# Editing a helical minibinder against a VOC domain-containing protein

Target, a VOC domain-containing protein from Propionibacteriales: MISAAPIRFTANIDEMRRFLELLGFEAHIVSERKSPPNLTWVEMRGDVSIIGLHGADREESYVMFDTDEPLEALQARLQEAGFNDARITDEAWGRMLEVTDPQGESVQVNERMKDTYGYRVVD

Starting binder, 93 residues: SVAGYLAFQFGVMLYNIYRRLRQKHPRIPASLIEDLLEALQDWFEENVEDLIEEFDTPQEIIEYLRKVPKKAVRRFVRRWKEENGLSDDDDDN

Here is the predicted structure of the unmutated complex.
Amino acid sequence: MISAAPIRFTANIDEMRRFLELLGFEAHIVSERKSPPNLTWVEMRGDVSIIGLHGADREESYVMFDTDEPLEALQARLQEAGFNDARITDEAWGRMLEVTDPQGESVQVNERMKDTYGYRVVD
Amino acid sequence: SVAGYLAFQFGVMLYNIYRRLRQKHPRIPASLIEDLLEALQDWFEENVEDLIEEFDTPQEIIEYLRKVPKKAVRRFVRRWKEENGLSDDDDDN
Repeated sequence: MISAAPIRFTANIDEMRRFLELLGFEAHIVSERKSPPNLTWVEMRGDVSIIGLHGADREESYVMFDTDEPLEALQARLQEAGFNDARITDEAWGRMLEVTDPQGESVQVNERMKDTYGYRVVD
Repeated sequence: SVAGYLAFQFGVMLYNIYRRLRQKHPRIPASLIEDLLEALQDWFEENVEDLIEEFDTPQEIIEYLRKVPKKAVRRFVRRWKEENGLSDDDDDN
């Protein structure tokens, strides 16, 4: 399964949150920090999708991809189709495939986390 | 501008780290994660002009910028687990 989620960087995170709530989204995760703007986040959930809000000094959008497919299979399929720079890296946020799209823009596809990692504490 | 572009790209990195840590380590207080991200942002702001002078292309700078949080996040998670008496059966590095 492949999913795409926009991240909207905005100077007015509270106003954008209210607007998305009017469209039918609900805030799911809200950062505790309110300042400076570039350290504030809201994850907005709709019926079948999410939109990330990130505080910034201007308006800009990014599309984040997540996949359940093994990244190695995706890499091979992209390379067979001529996207030779498709590469897998292990970043601070997990494994990621990065590739250049036909218009020269970088596309990042994250390996979707299925379960909570790190530790098991049953209480 | 180049600095503006790098700030945007680093912002994407910080958001990815925030989301991953909140999902993978739900017992870590969000405020501690946000303190880590503030330290990374402060470091970026203090160094971005020097990085622009040191490297030939923005892509080279982005690749360097990815390495710094990787070490910091690993150390942060490891330290938090040690202070809280937790062990990790799976590698989360």

The site spanned the target's strands and adjoining loops. Binder helix 1 lay across a largely hydrophobic surface that included target I7, F9, W41, Y62, M64 and W93. Helix 2 met the loop bearing target E32 and R33, and helix 3 reached target D90, A92 and E98.

All structures and binding changes were predicted by computer, and none was measured. Each step was compared with the baseline, the best design up to that point.

## The margins of the site

In step 1, the modeled complex suggested that Y18F+E63A left binding essentially unchanged. Binder F18 rested against target I29 and W41 as the tyrosine had, so the hydroxyl appeared dispensable. Binder A63 gave up a salt bridge to target R87 at no evident cost.

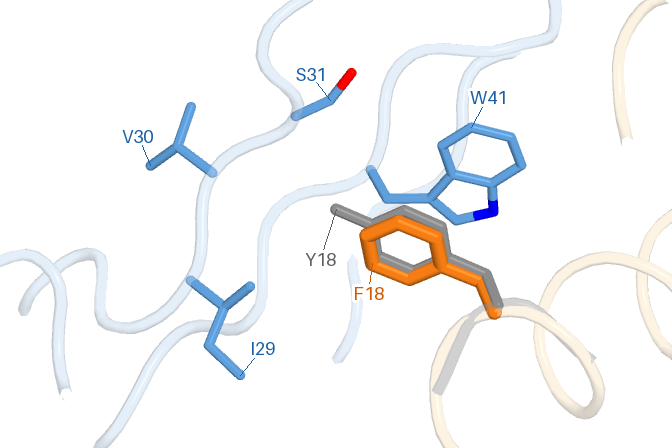
Y18F near target I29 and W41, with the old side chain gray, the new one orange and target residues blue. In every panel, a dashed line is a polar contact in that particular model; the description keeps to bonds found in a majority of the models.

Under Y5F+A30N+E34D, in step 2, the interface was predicted to be neither stronger nor weaker. Binder E34 had hydrogen-bonded to the backbone of target E32, whereas the shorter D34 only grazed that region. Binder N30 gained contact with target I29, and F5 lost the tyrosine's faint contact with target R58.

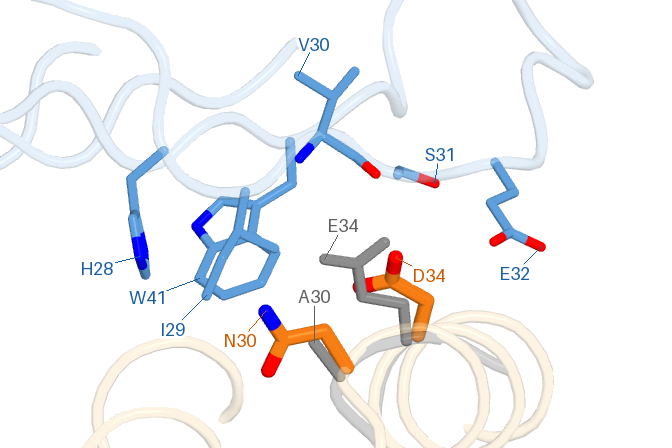
E34D and A30N near target I29, S31 and E32, with the old binder laid onto the new pose.

The predicted outcome of M13A+R66E, in step 3, was a loss of target engagement, and the pose shifted. Binder A13 no longer reached target W93, while E66 replaced a salt bridge to target E98 with a like-charge pairing. Either lost packing or repulsion could have been responsible.

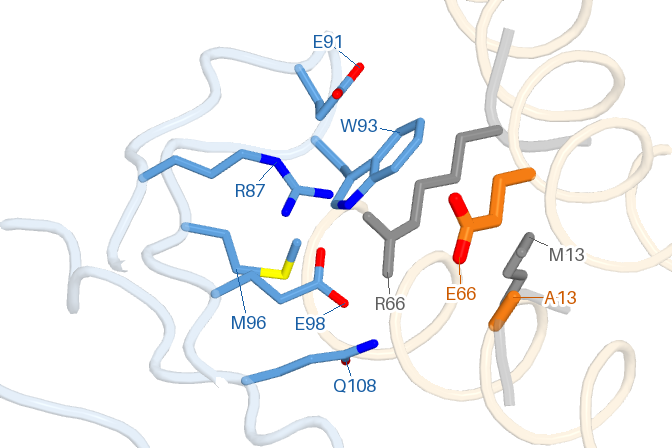
R66E and M13A near target W93 and E98.

In step 4, modeling indicated that R22K+E34D made no real difference to binding. Binder K22 lost the arginine's slight contact with target I29. Binder D34 again lacked the hydrogen bond to target E32, which suggested that this bond was not essential.

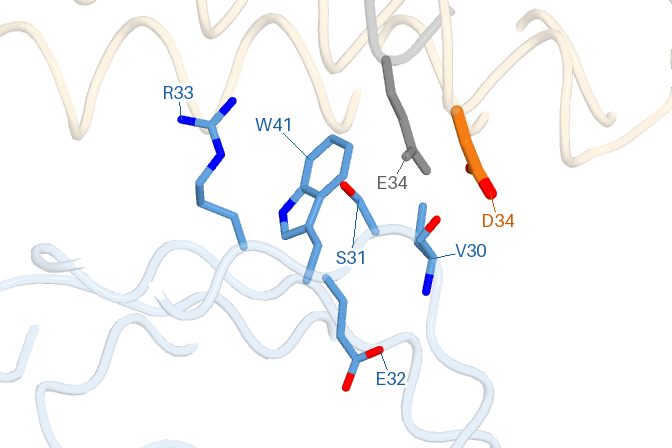
E34D near target V30, S31 and E32.

With R22V+K24D, in step 5, the computed interface was about as strong as the baseline's. Binder V22 made no lasting target contact, and D24 lay against target M113 as the lysine had. The charge reversal was probably tolerated because that contact did not depend on charge.

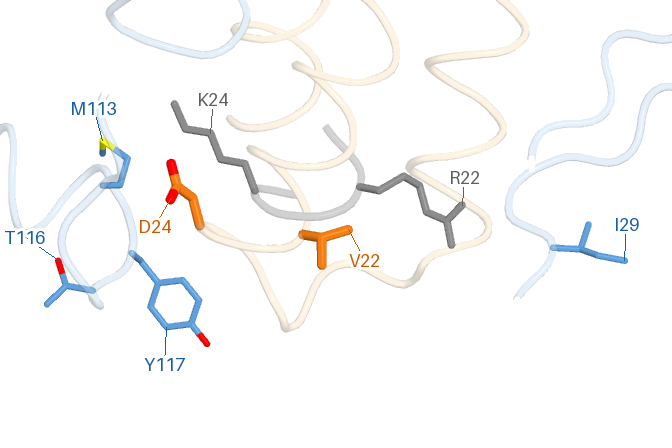
K24D and R22V near target I29 and M113.

For K24L+E34H+R66N, in step 6, the predicted result was a loss. The variant could not be placed reliably on the target, so its contacts were uncertain. The replaced residues had met target M113, E32 and E98, respectively, but no single edit could be blamed.

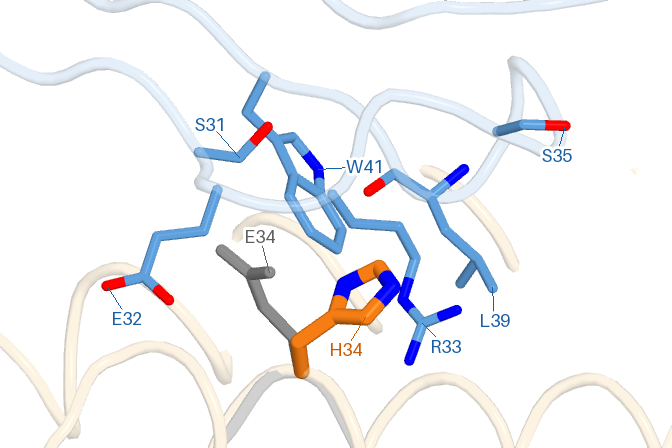
E34H near target S31, E32 and R33, with the variant laid onto the earlier design's pose.

## Helix 1 and the central surface

In step 7, the modeled complex suggested that N16L+K81Y tightened binding, and this design became the baseline. Binder N16 had touched target W93, and L16 added contact with target M64. Leucine plausibly suited these nonpolar neighbors better than an amide did, even though binder R20 lost its hydrogen bonds to the target backbone. Binder position 81 had no stable target contact before or after, making N16L the likelier, though untested, sole cause.

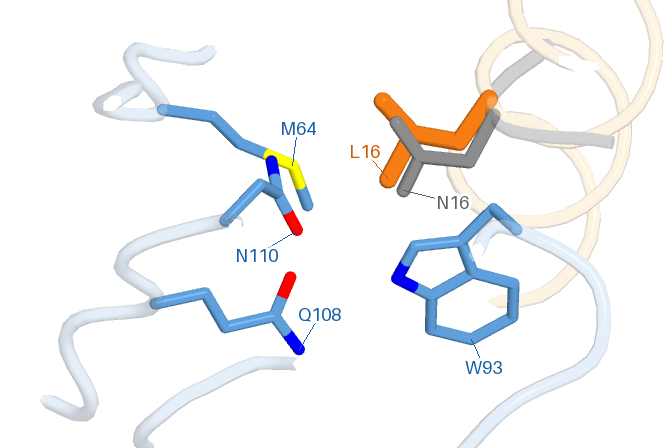
N16L near target M64 and W93.

Under F8K+Q23E+D92N, in step 8, the interface was predicted to strengthen, and all three edits were carried forward. Binder K8 gave up the phenylalanine's contact with target F9 but formed a salt bridge with target E60. Binder E23 traded a hydrogen bond to target E43 for a salt bridge with R45 and packing against I29 and M113. These charge pairings may have outweighed its proximity to the acidic E43. Binder N92 lay away from the target.

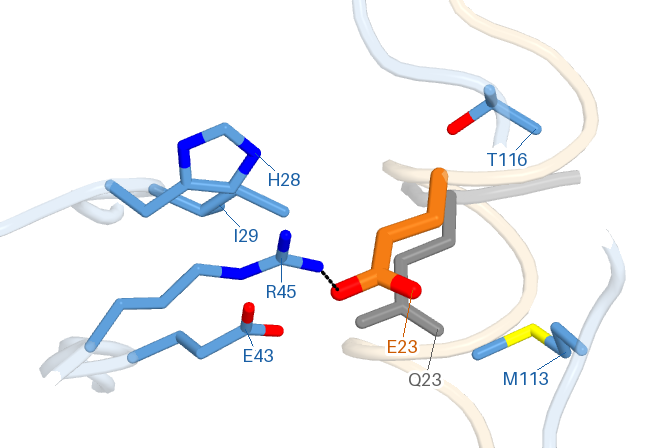
Q23E near target I29, E43, R45 and M113.

The computed effect of Y18R+R20S, in step 9, was poorer engagement. Binder R18 kept contact with target W41 but lost I29 and S31, and the short S20 kept target W93 but lost M113. Both edits thinned the packing along helix 1, which probably explained the result.

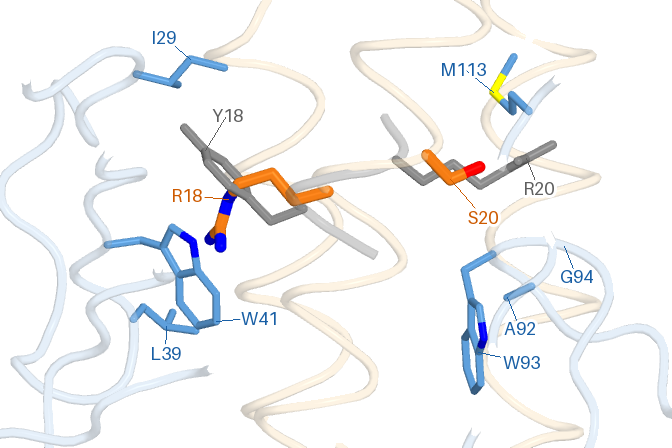
Y18R and R20S near target I29, W41, W93 and M113.

In step 10, the model indicated that E23D+R66E loosened binding. Binder D23 retained the salt bridge to target R45 but no longer reached I29. Binder E66 lost the salt bridge to target E98 and sat near both that residue and E91. As in step 3, repulsion was a plausible cause, although R66E was never tested alone.

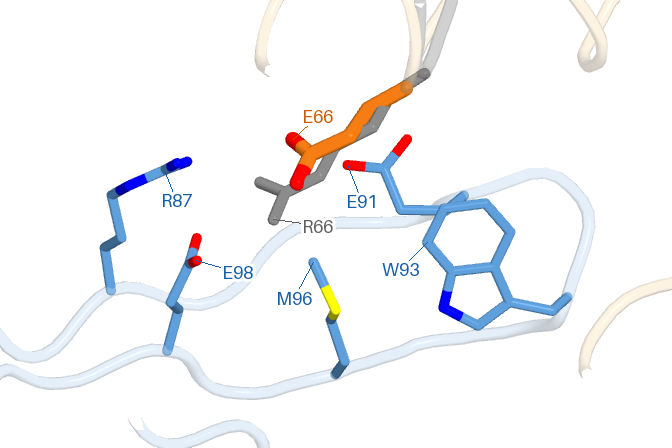
R66E near target E91, W93 and E98.

With V12I+P69W, in step 11, the expected strength of the interface stayed about the same. Binder I12 touched target I7, F9 and Y62, just as valine had. Binder W69, like the proline, only brushed target A92, so the added bulk reached no new partner at either position.

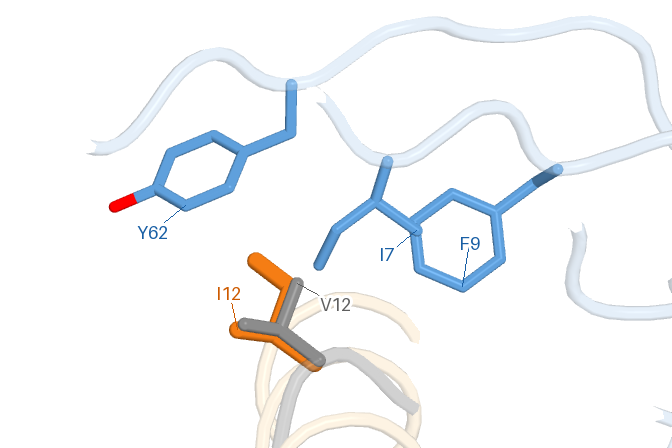
V12I near target I7, F9 and Y62.

The predicted outcome of Q9M+G11Q, in step 12, was an improvement, and the design became the baseline. Binder M9 settled against target Y62, where glutamine had made no lasting contact. Binder Q11 kept the glycine's backbone hydrogen bond to target H54, while its side chain lay against F9 and H54 and hydrogen-bonded to R58. Together they seemed to fill unused space, although binder K8 and V12 lost some packing.

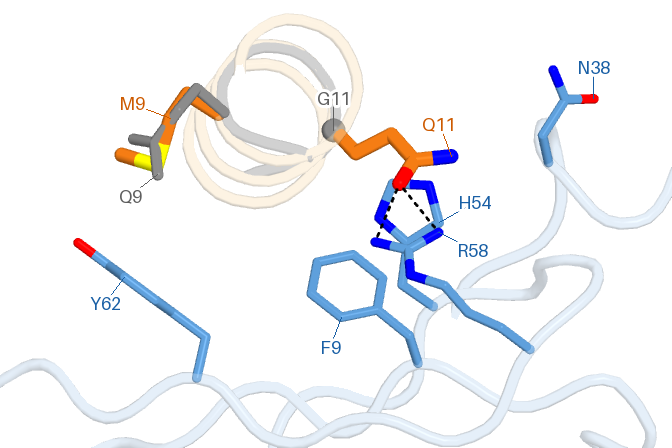
G11Q and Q9M near target F9, H54, R58 and Y62.

## Around target W41 and the rim

In step 13, the modeled complex suggested that Y18R+Q41N weakened binding. Binder R18 again lost target I29 and S31, whereas N41 gained a hydrogen bond to target N38 and closer contact with L39. Together with step 9, this pointed to a need for a ring at binder position 18, whose broad face arginine probably could not replace.

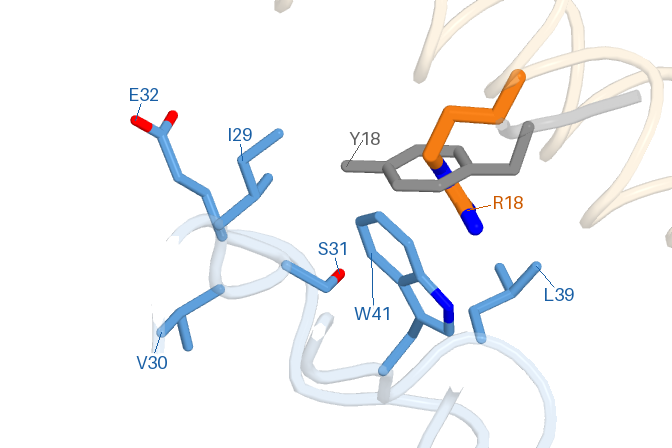
Y18R near target I29, S31 and W41.

Under E34N+L37Y, in step 14, the interface was predicted to become far weaker. Binder N34 kept contact with target S31 but lost the hydrogen bonds to the backbone of E32 and R33. Binder L37 had nestled against target W41, whereas Y37 only skimmed it. Since E34D had been tolerated earlier, a poor fit of the larger tyrosine was the more likely cause, though the edits were not separated.

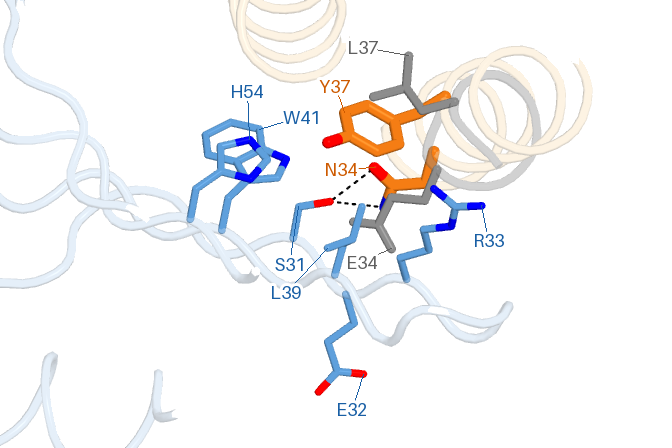
E34N and L37Y near target E32, R33 and W41.

For L32E+Q41N, in step 15, the computed outcome was no appreciable change. Binder position 32 stayed clear of the target, and N41, like the glutamine, only grazed target N38 and L39. This strengthened the inference that Y18R had caused the loss in step 13.

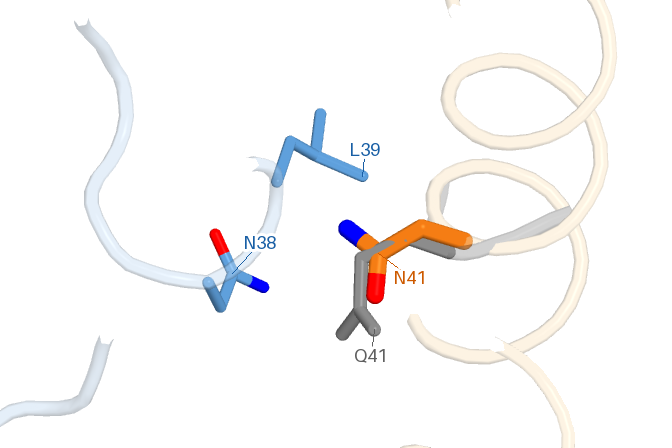
Q41N near target N38 and L39.

In step 16, modeling suggested that K24R+Q41N+R79K left binding much as it was. Binder R24 preserved the contact with target M113, N41 remained marginal, and position 79 stayed outside the interface.

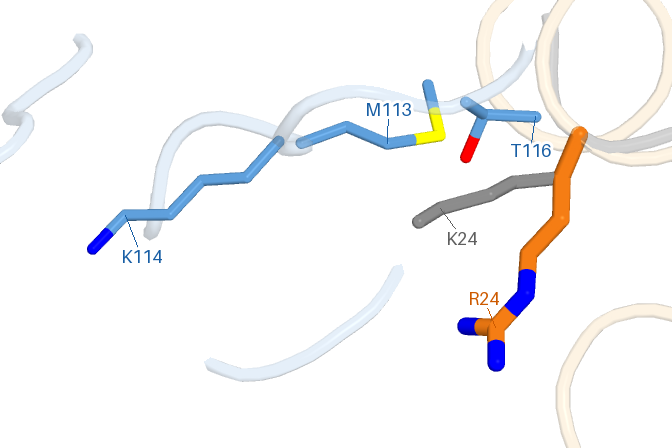
K24R near target M113.

## The whole interface

The best design was that of step 12, which carried F8K+Q9M+G11Q+N16L+Q23E+K81Y+D92N. It was predicted to bind far better than the starting binder, and its interface was modeled with confidence.

Final binder: SVAGYLAKMFQVMLYLIYRRLREKHPRIPASLIEDLLEALQDWFEENVEDLIEEFDTPQEIIEYLRKVPKKAVRRFVRRWYEENGLSDDDDNN

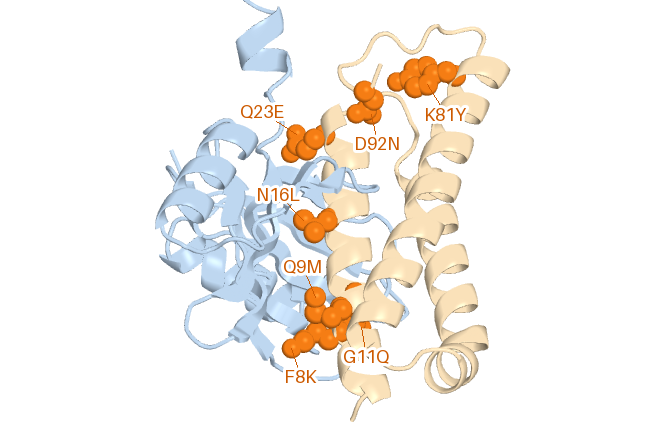
The final complex, with the target pale blue, the binder pale orange and the side chains that differ from the start as orange spheres.

The predictions favored an interface carried by binder helix 1, with nonpolar side chains at its center. These were methionine at position 9 against target Y62, valine or isoleucine at 12 against I7 and Y62, and methionine at 13 and leucine at 16 against W93. Binder Y15 stayed against target I7, W41 and M64 but was never varied. Target W41 was also well served by an aromatic ring at binder position 18 and leucine at 37.

Around that center, the predictions favored long polar side chains matched to their partners: binder K8 with target E60, Q11 with H54 and R58, R20 with W93 and M113, E23 with R45, and R66 with E98. Binder positions 22, 24, 41 and 63 tolerated some substitution. The changes to avoid, each seen only alongside other edits, were arginine at 18, glutamate at 66, shortened side chains at 13, 20 or 23, and above all E34N+L37Y.